Substitutions in a nanobody against the bacterial UPF0102 protein SMC1_02305

An arginine set just before a proline in a loop is the most distinctive residue of this site, which also takes in part of a helix and a strand. The target was the bacterial UPF0102 protein SMC1_02305 (possibly one domain of it), and the binder was a 119-residue nanobody. Every structure and outcome here was predicted by computer, and none was measured.

Target sequence: MRSCRLGGQHNRALGNAGEELAVRWLTDHGFRVVARNLRTSYGELDVVAEKNGHVHVVEVKTRSGIGYGSPLEAIDHRKQEHLRRSTMAALAAGVPGLTRPTRGIHIDAMSILMSDGAAPCIEFLEDVLA

Starting nanobody: QVQLAETGGGLVQPGGARTLSCAASESLSNILVMGWYRQAPGKPRELVAEIYLAGRTNYGDSLKGRFTISRDNAANTVNLQMNNLAPEDTALYYCNAWTMRGNRALEYWGQGTQVTVSS

Folding the sequences together gives this model.
């Protein structure tokens, strides 16, 4: 149970809550979450999930109050390149629990807006990299 | 368009050993996963062994300890060392590869090589 929002600890608690919401949302929408916070030689992947033979790498951004962006505005070109490299490194090393052949690889974005006393607003956008 | 060519099949006495080799038409550095599957008559195809580009290996449950998969980057092959072969190992052995083109995962199969262990 979170108590209240205070400074830096609030930011970490907000991020953890967002990640848990992301996993629940993905599970509720037919994804099987395979890994969370997966480290690679090029960076960390927030969530790795699969659905219908496809692998989805999901970048999660959590905000409190009214945000200004869609998931695309949260992922600039430099971040997109790092996500691509990290995803390839993870595939080359093998993701535990992801041993079956896949049909395709998707890098997705999820934006979670947390509001006082209201249900979170979740936007999910598939295939945010060119 | 990765082409896979298996070699090393044939007739083997029980208890014997054999090495299967799979040559790829592209550099192994461009292939994320390579492996071996087998299919005996009337049975489903099953994983024997696979090896990831970074070196991780997985083996089928019934094959633990007798089979070893390895990469030979100089020969551009993936090899399966099979020891202590038994009649139940008789099967058509297929090389398999996974790679990427854009965001698509692509799978390739060889034509297979027969291993027959005499009873």
């Amino acid at each position: 149970m979170r108590s209240c929002r205070l400074g830096g600890q609030h930011n970490r608690a907000l991020g953890n809550a967002g990640e848990e919401l992301a996993v629940r949302w993905l599970t509720d929408h037919g994804f099987r979450v395979v890994a969370r916070n997966l480290r690679t030689s090029y960076g960390e992947l927030d969530v790795v999930a699969e659905k219908n033979g496809h692998v989805h790498v999901v970048e999660v951004k959590t905000r409190s109050g009214i945000g200004y962006g869609s998931p695309l505005e949260a992922i600039d070109h430099r971040k997109q390149e790092h996500l691509r490299r990290s995803t390839m490194a993870a595939l080359a090393a093998g993701v535990p629990g992801l041993t079956r052949p896949t049909r395709g690889i998707h890098i997705d974005a999820m934006s979670i807006l947390m509001s006082d006393g209201a249900a979170p607003c979740i936007e999910f956008l598939e295939d945010v990299l060119a | 368009q990765v082409q896979l060519a298996e070699t090393g099949g044939g007739l083997v006495q029980p208890g014997g050993a054999r090495t299967l080799s799979c040559a790829a038409s592209e550099s192994l550095s461009n292939i994320l996963v390579m492996g071996w599957y087998r299919q005996a008559p009337g049975k489903p195809r099953e994983l024997v062994a696979e090896i990831y580009l970074a070196g991780r290996t997985n083996y089928g449950d019934s094959l633990k300890g007798r089979f070893t998969i390895s990469r030979d980057n100089a020969a551009n092959t993936v090899n399966l060392q099979m020891n202590n072969l038994a009649p139940e190992d008789t099967a058509l052995y297929y090389c398999n590869a996974w790679t990427m083109r854009g965001n698509r995962a692509l799978e390739y199969w060889g034509q297979g090589t027969q291993v027959t262990v005499s009873s």

Numbering runs sequentially along each chain, with no antibody scheme. Target residues are always identified as such, and all others belong to the nanobody. Each step was compared with the parent sequence, meaning the best design up to that point.

At the start, L32 in CDR1 lay against target M88, L91 and A92. CDR2 covered the end of that helix, with L53 and A54 both hydrogen bonding, backbone to backbone, to target A92. CDR3 followed the loop and strand, where A105 and N103 made backbone hydrogen bonds to target R103 and I105, respectively.

Step 1. V33→I in CDR1 ranked better and was carried forward. Valine had made no steady contact, whereas isoleucine reached target R100, and E107 gained a salt bridge to the same arginine. The extra carbon probably supported the arginine's long side chain, helping to place its charged tip.

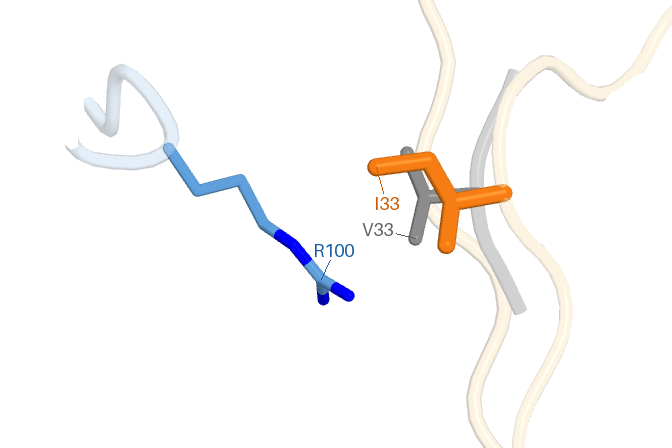
V33→I beside target R100, with the old side chain gray, the new one orange and target residues blue, as in all the close-ups. Here and below, any dashes link polar atoms that lie close in one sampled model; only those that persist from model to model count as bonds in the text.

Step 2. Y52→V in CDR2 ranked far worse. The tyrosine had covered target A92, A93 and G94, and with valine no reliable binding pose emerged. Alanine and glycine leave a shallow surface that a flat ring can cover, and a short, branched side chain plausibly could not.

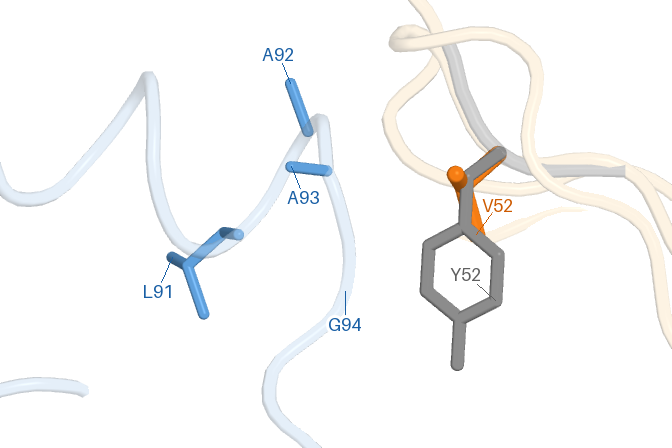
Y52→V laid onto the earlier design's pose, with target L91, A92, A93 and G94.

Step 3. Y52→W was predicted to be severely damaging. Tyrosine's contacts with target A92 to G94 again gave way to an uncertain placement of the nanobody. Aromatic character alone was therefore insufficient, perhaps because the double ring was too wide.

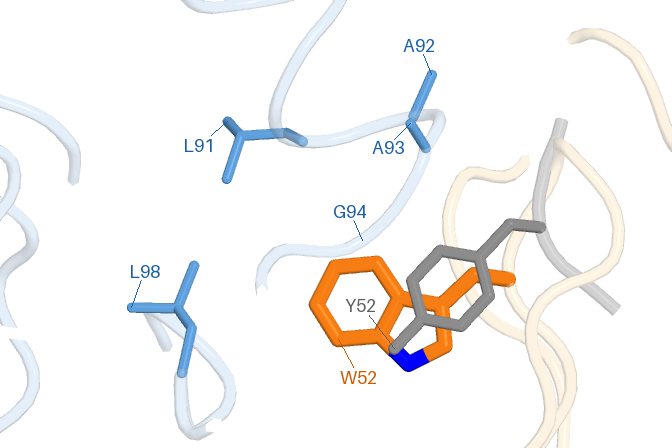
Y52→W with target L91 to G94 and L98.

Step 4. N103→W in CDR3 was predicted to be advantageous and joined the parent sequence. Asparagine had offered only its backbone hydrogen bond to target I105. Tryptophan kept that bond and added packing against target R84, I105 and I107, while W98 picked up target I105 and M100 met target M88. The large ring seemed well suited to spanning the nonpolar surface between helix and strand.

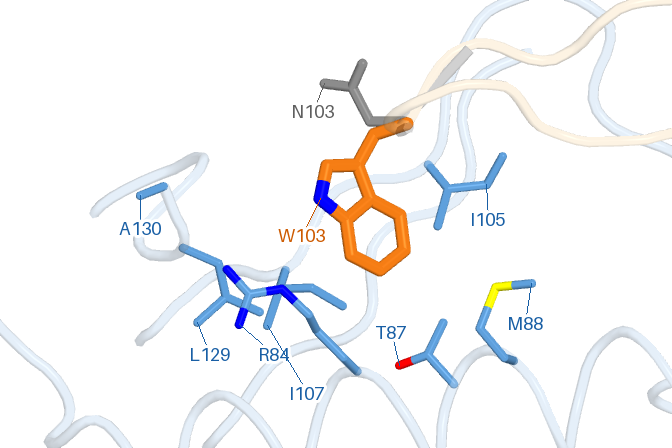
N103→W among target R84, T87, M88, I105 and I107.

Step 5. E50→D in CDR2, together with W103→L, ranked far worse. Aspartate preserved glutamate's salt bridge to target R100, but leucine touched only target I107 and lacked the backbone bond to target I105. A105 also lost its hold on target T102 and R103. This suggested a loosened CDR3, although neither substitution was tested alone.

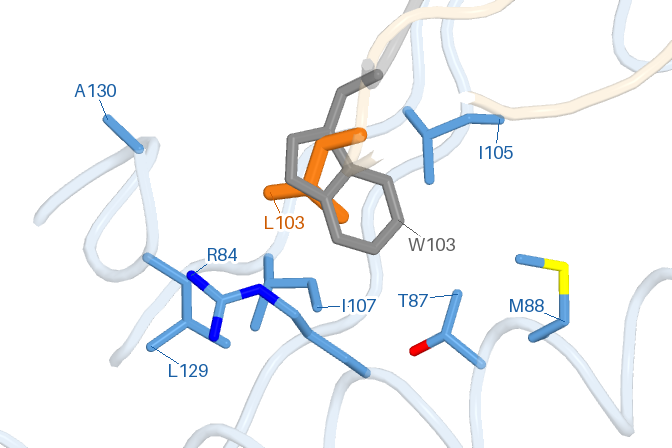
W103→L with target R84, T87, M88, I105 and I107.

Step 6. Y52→F was predicted to be tolerated, ranking about level, and the parent sequence stayed as it was. Phenylalanine covered target A92, A93 and G94 just as tyrosine had, and R56 gained contact with target P96. The six-membered ring appeared to matter, while the hydroxyl looked dispensable.

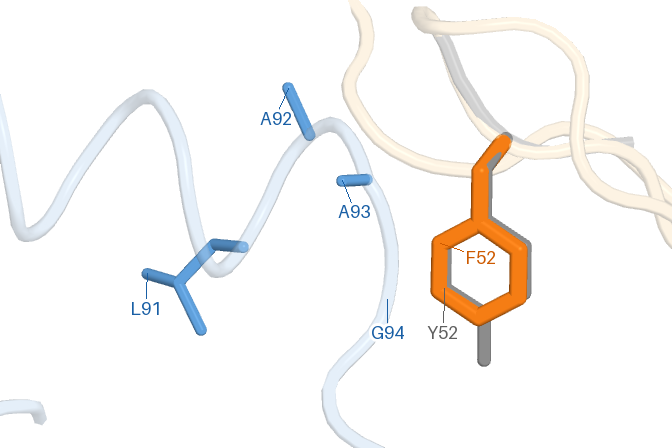
Y52→F over target L91 to G94.

Step 7. Pairing A54→V with R56→L in CDR2 ranked far worse. A54 had bonded to the backbone of target A92 and touched target A93, while R56 had hydrogen bonded to the backbone of target G94. The variant could not be placed with confidence. Valine may have crowded the helix end, and leucine has no side-chain donor, but the two effects could not be separated.

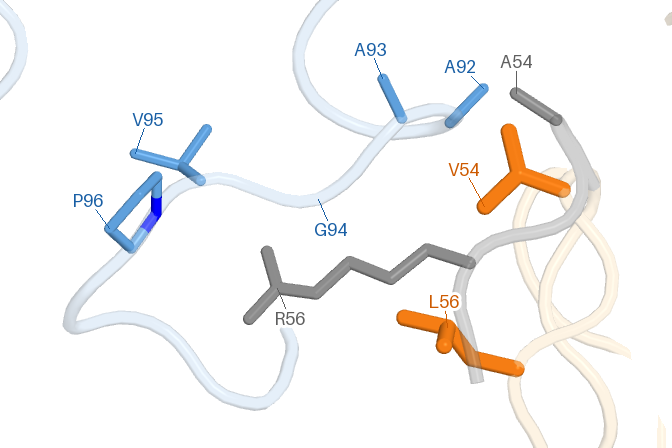
A54→V and R56→L near target A92 to P96.

Step 8. L32→K with W103→N was predicted to be strongly damaging. No dependable pose remained to show what became of L32's packing on target M88, L91 and A92, or of the tryptophan's contacts. The design from step 1 had held a pose with N103, so suspicion fell on the lysine, which brought a charge to a hydrophobic patch.

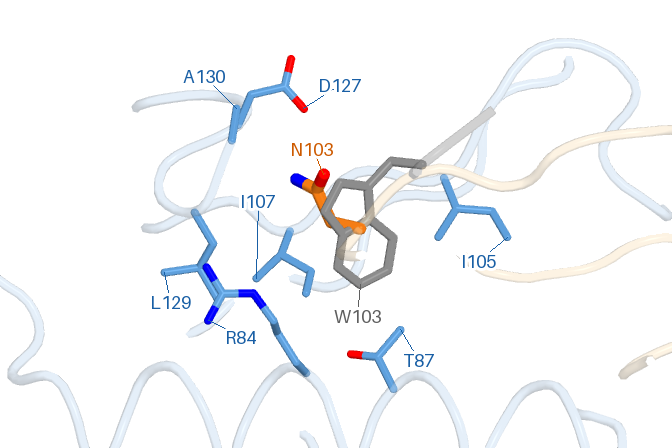
W103→N with target R84, T87, I105 and I107.

Step 9. W103→M ranked worse. Methionine retained the backbone bond to target I105 and packed against target I105 and I107, but did not reach target R84. W98 also lost target I105, and A105 lost target T102. A slim, flexible chain apparently replaced only part of the ring's surface.

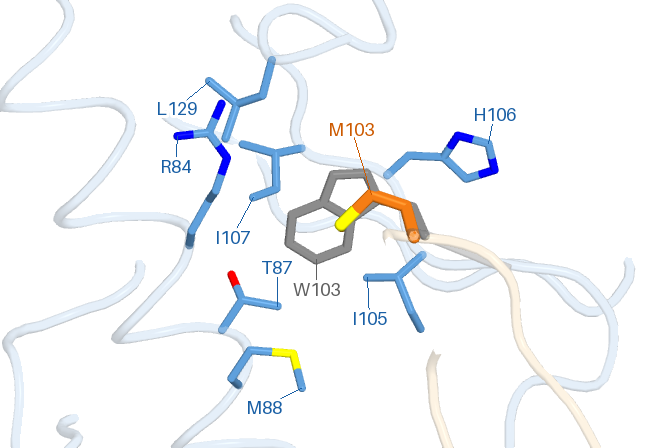
W103→M with target R84, T87, M88, I105 and I107.

Step 10. E107→D in CDR3 ranked about the same and was not retained. Both acids formed a salt bridge with target R100, which suggested that charge mattered more than exact length here.

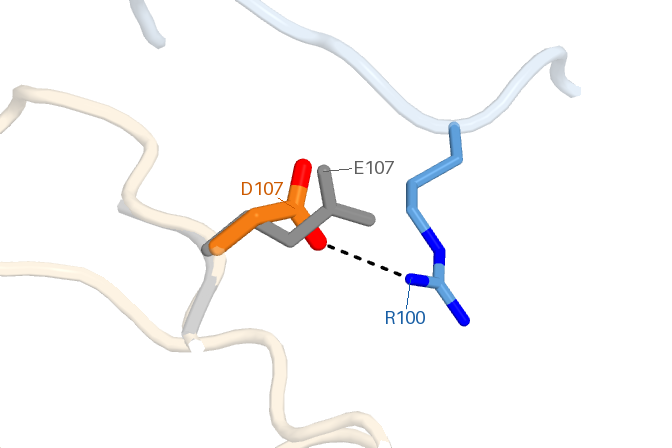
E107→D beside target R100.

Step 11. For E50→Y, the prediction was heavy damage. The salt bridge to target R100 became a packing contact, and although R56 gained packing on target G94, A105 lost its contacts with target T102 and R103, including the backbone bond. A bulky neutral ring was probably a poor replacement for the arginine's counter-charge, and may have disturbed the neighboring loop.

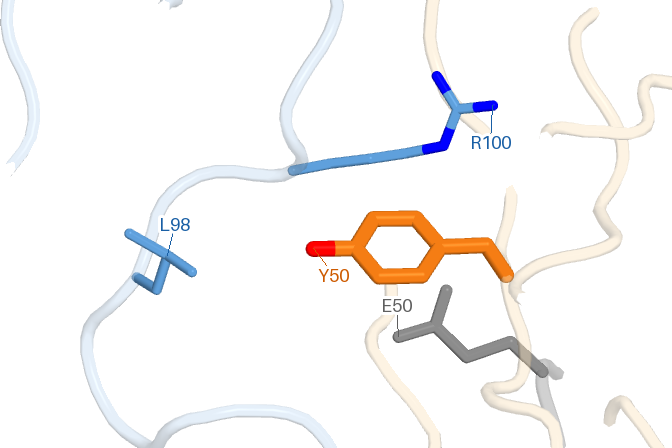
E50→Y with target L98 and R100.

Step 12. Y52→V combined with R56→W ranked far worse. The parent sequence had a ring over target A92 to G94 and a hydrogen bond from R56 to that glycine, but the variant gave no trustworthy pose. Valine alone had done the same in step 2, so all this showed about tryptophan was that it offered no rescue.

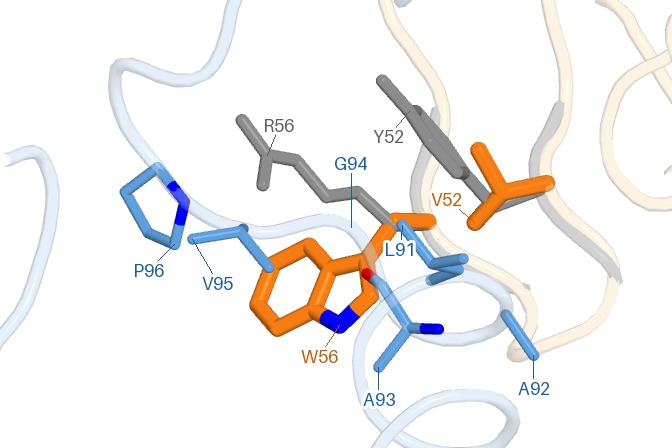
R56→W and Y52→V laid onto the earlier design's pose, with target L91 to P96.

Step 13. M100→W and A105→F, both in CDR3, were together predicted to be very damaging. W100 added target T87 and L91 to methionine's partners, target M88 and I105. F105 met target R100, P101 and I105, giving up alanine's packing on target T102 and R103 and its backbone bond. I33 and N96 lost their contacts with target R100, and W98 lost its hydrogen bond to target P101. The added bulk seemed to cost well-placed interactions, though neither ring could be singled out.

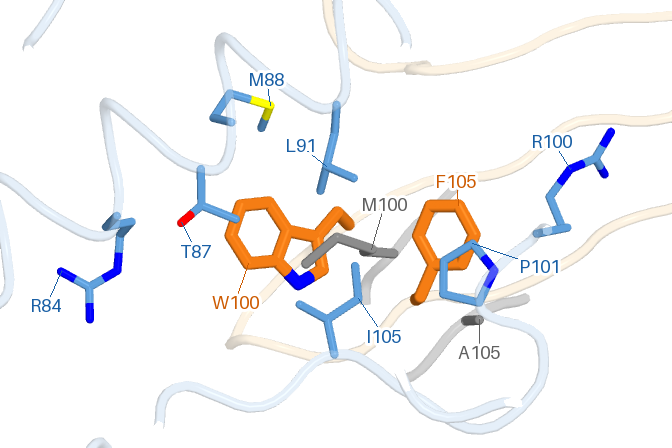
M100→W and A105→F with target T87, M88, L91, R100, P101 and I105.

Step 14. I33→T with M100→H ranked worse. Threonine only grazed target R100, whereas histidine still contacted target M88 and I105. W98 and W103 gained some contacts, but L32 lost target M88 and W98 lost target I105. Weaker support for the arginine would fit step 1, although a polar ring among hydrophobic residues could also have contributed.

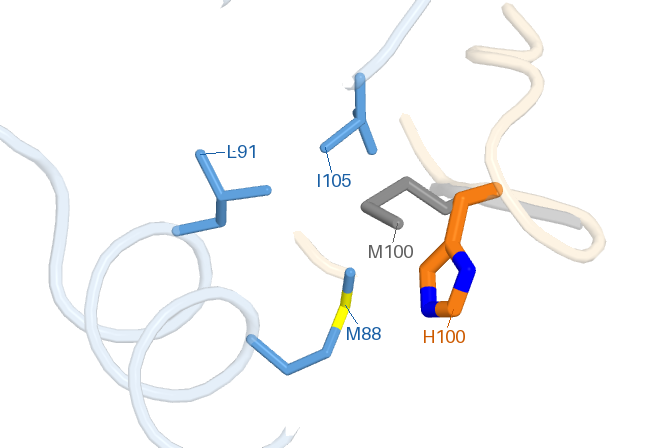
M100→H with target M88, L91 and I105.

Step 15. L32→T plus L53→G ranked far worse. Both leucines had rested on the target helix, sharing target A92, and without them the predicted pose was unreliable. Glycine could in principle keep the backbone bond made by L53, so lost nonpolar surface or a more flexible CDR2 were plausible causes.

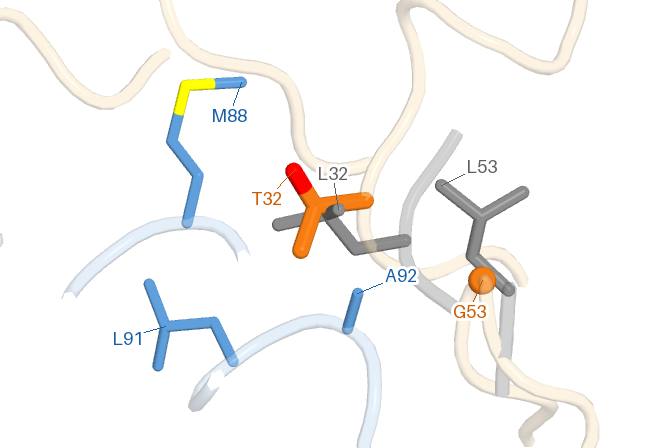
L32→T and L53→G near target M88, L91 and A92.

Step 16. A105→E was predicted to be badly damaging. Glutamate formed a new salt bridge to target R100 and still touched target T102, but the backbone bond to target R103 disappeared. E50 and N96 both lost their bonds to target R100, and L32 lost target M88. The new acid appeared to displace the arginine's existing partners.

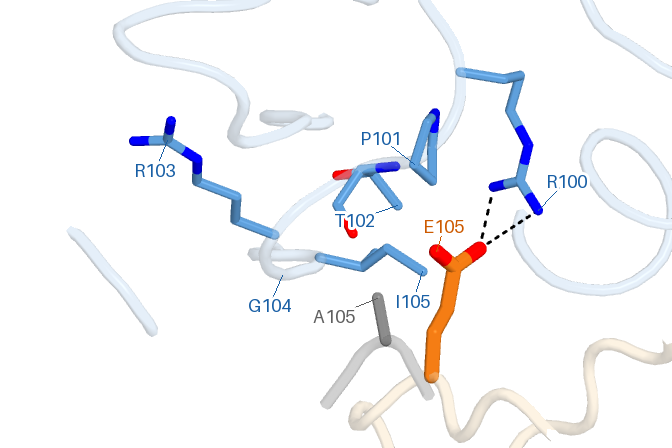
A105→E along target R100 to I105.

Step 17. Y52→F with M100→I ranked better, and both substitutions entered the parent sequence. F52 kept the contacts with target A92 to G94. I100 touched only target I105, while W103 gained target M88 and W98 lost target I105. Because Y52→F alone had been neutral, the gain probably came from isoleucine or from the combination. The contacts did not clearly explain it.

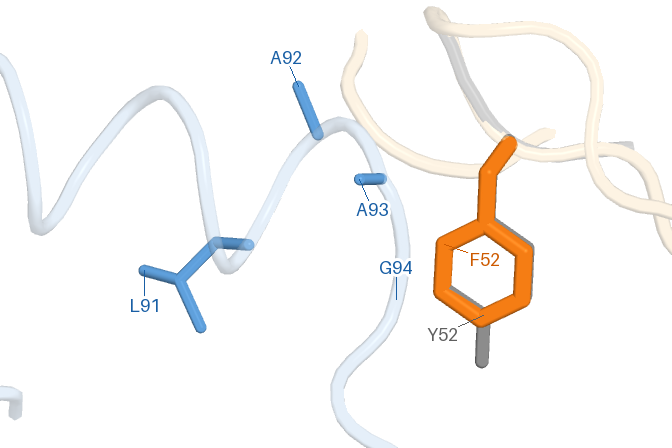
Y52→F against target L91 to G94.

Step 18. I100→T was predicted to be tolerated, with essentially no change in rank, and was not kept. Threonine touched target I105 as isoleucine had, and W98 regained that residue. Both side chains branch close to the backbone, so shape may have counted for more than hydrophobicity here.

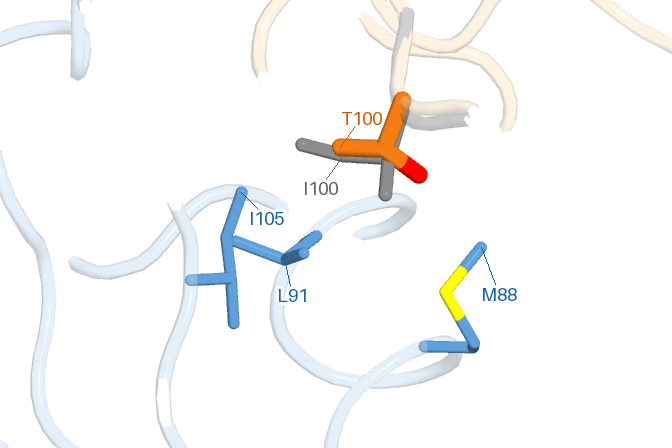
I100→T with target M88, L91 and I105.

The best design overall came from step 17 and carried V33→I, Y52→F, M100→I and N103→W. It ranked far better than the starting nanobody, and its interface was predicted with confidence.

Final nanobody: QVQLAETGGGLVQPGGARTLSCAASESLSNILIMGWYRQAPGKPRELVAEIFLAGRTNYGDSLKGRFTISRDNAANTVNLQMNNLAPEDTALYYCNAWTIRGWRALEYWGQGTQVTVSS

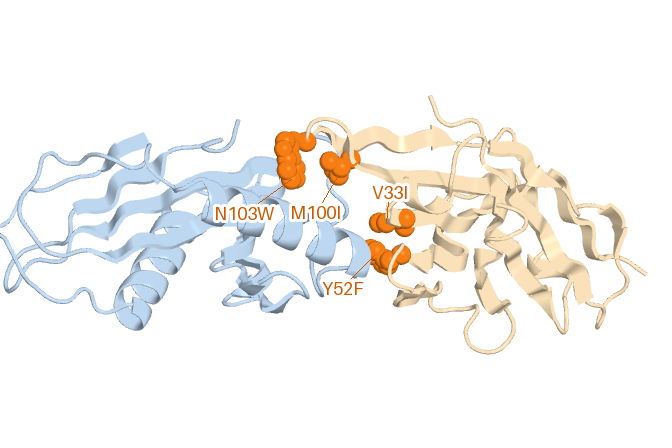
The final complex, with the target pale blue, the binder pale orange and the side chains that differ from the start as orange spheres.

The predictions favored surrounding target R100 with complementary partners: glutamate at 50, either acid at 107, a hydrogen bond from N96, and packing from I33 and W98. On the target helix and the turn after it, they favored leucines at 32 and 53, phenylalanine or tyrosine at 52, and the original A54 and R56, although several of these were only changed in pairs. In CDR3, they favored tryptophan at 103 to span helix and strand, isoleucine or threonine at 100, and a small alanine at 105.

The changes predicted to be worth avoiding were valine or tryptophan at 52, tyrosine at 50, a smaller side chain at 103, an acid at 105, and probably a charge at 32 or paired large rings at 100 and 105. Every variant that was seen to lose the backbone bond between position 105 and target R103 ranked far worse, even when it gained packing or a salt bridge elsewhere.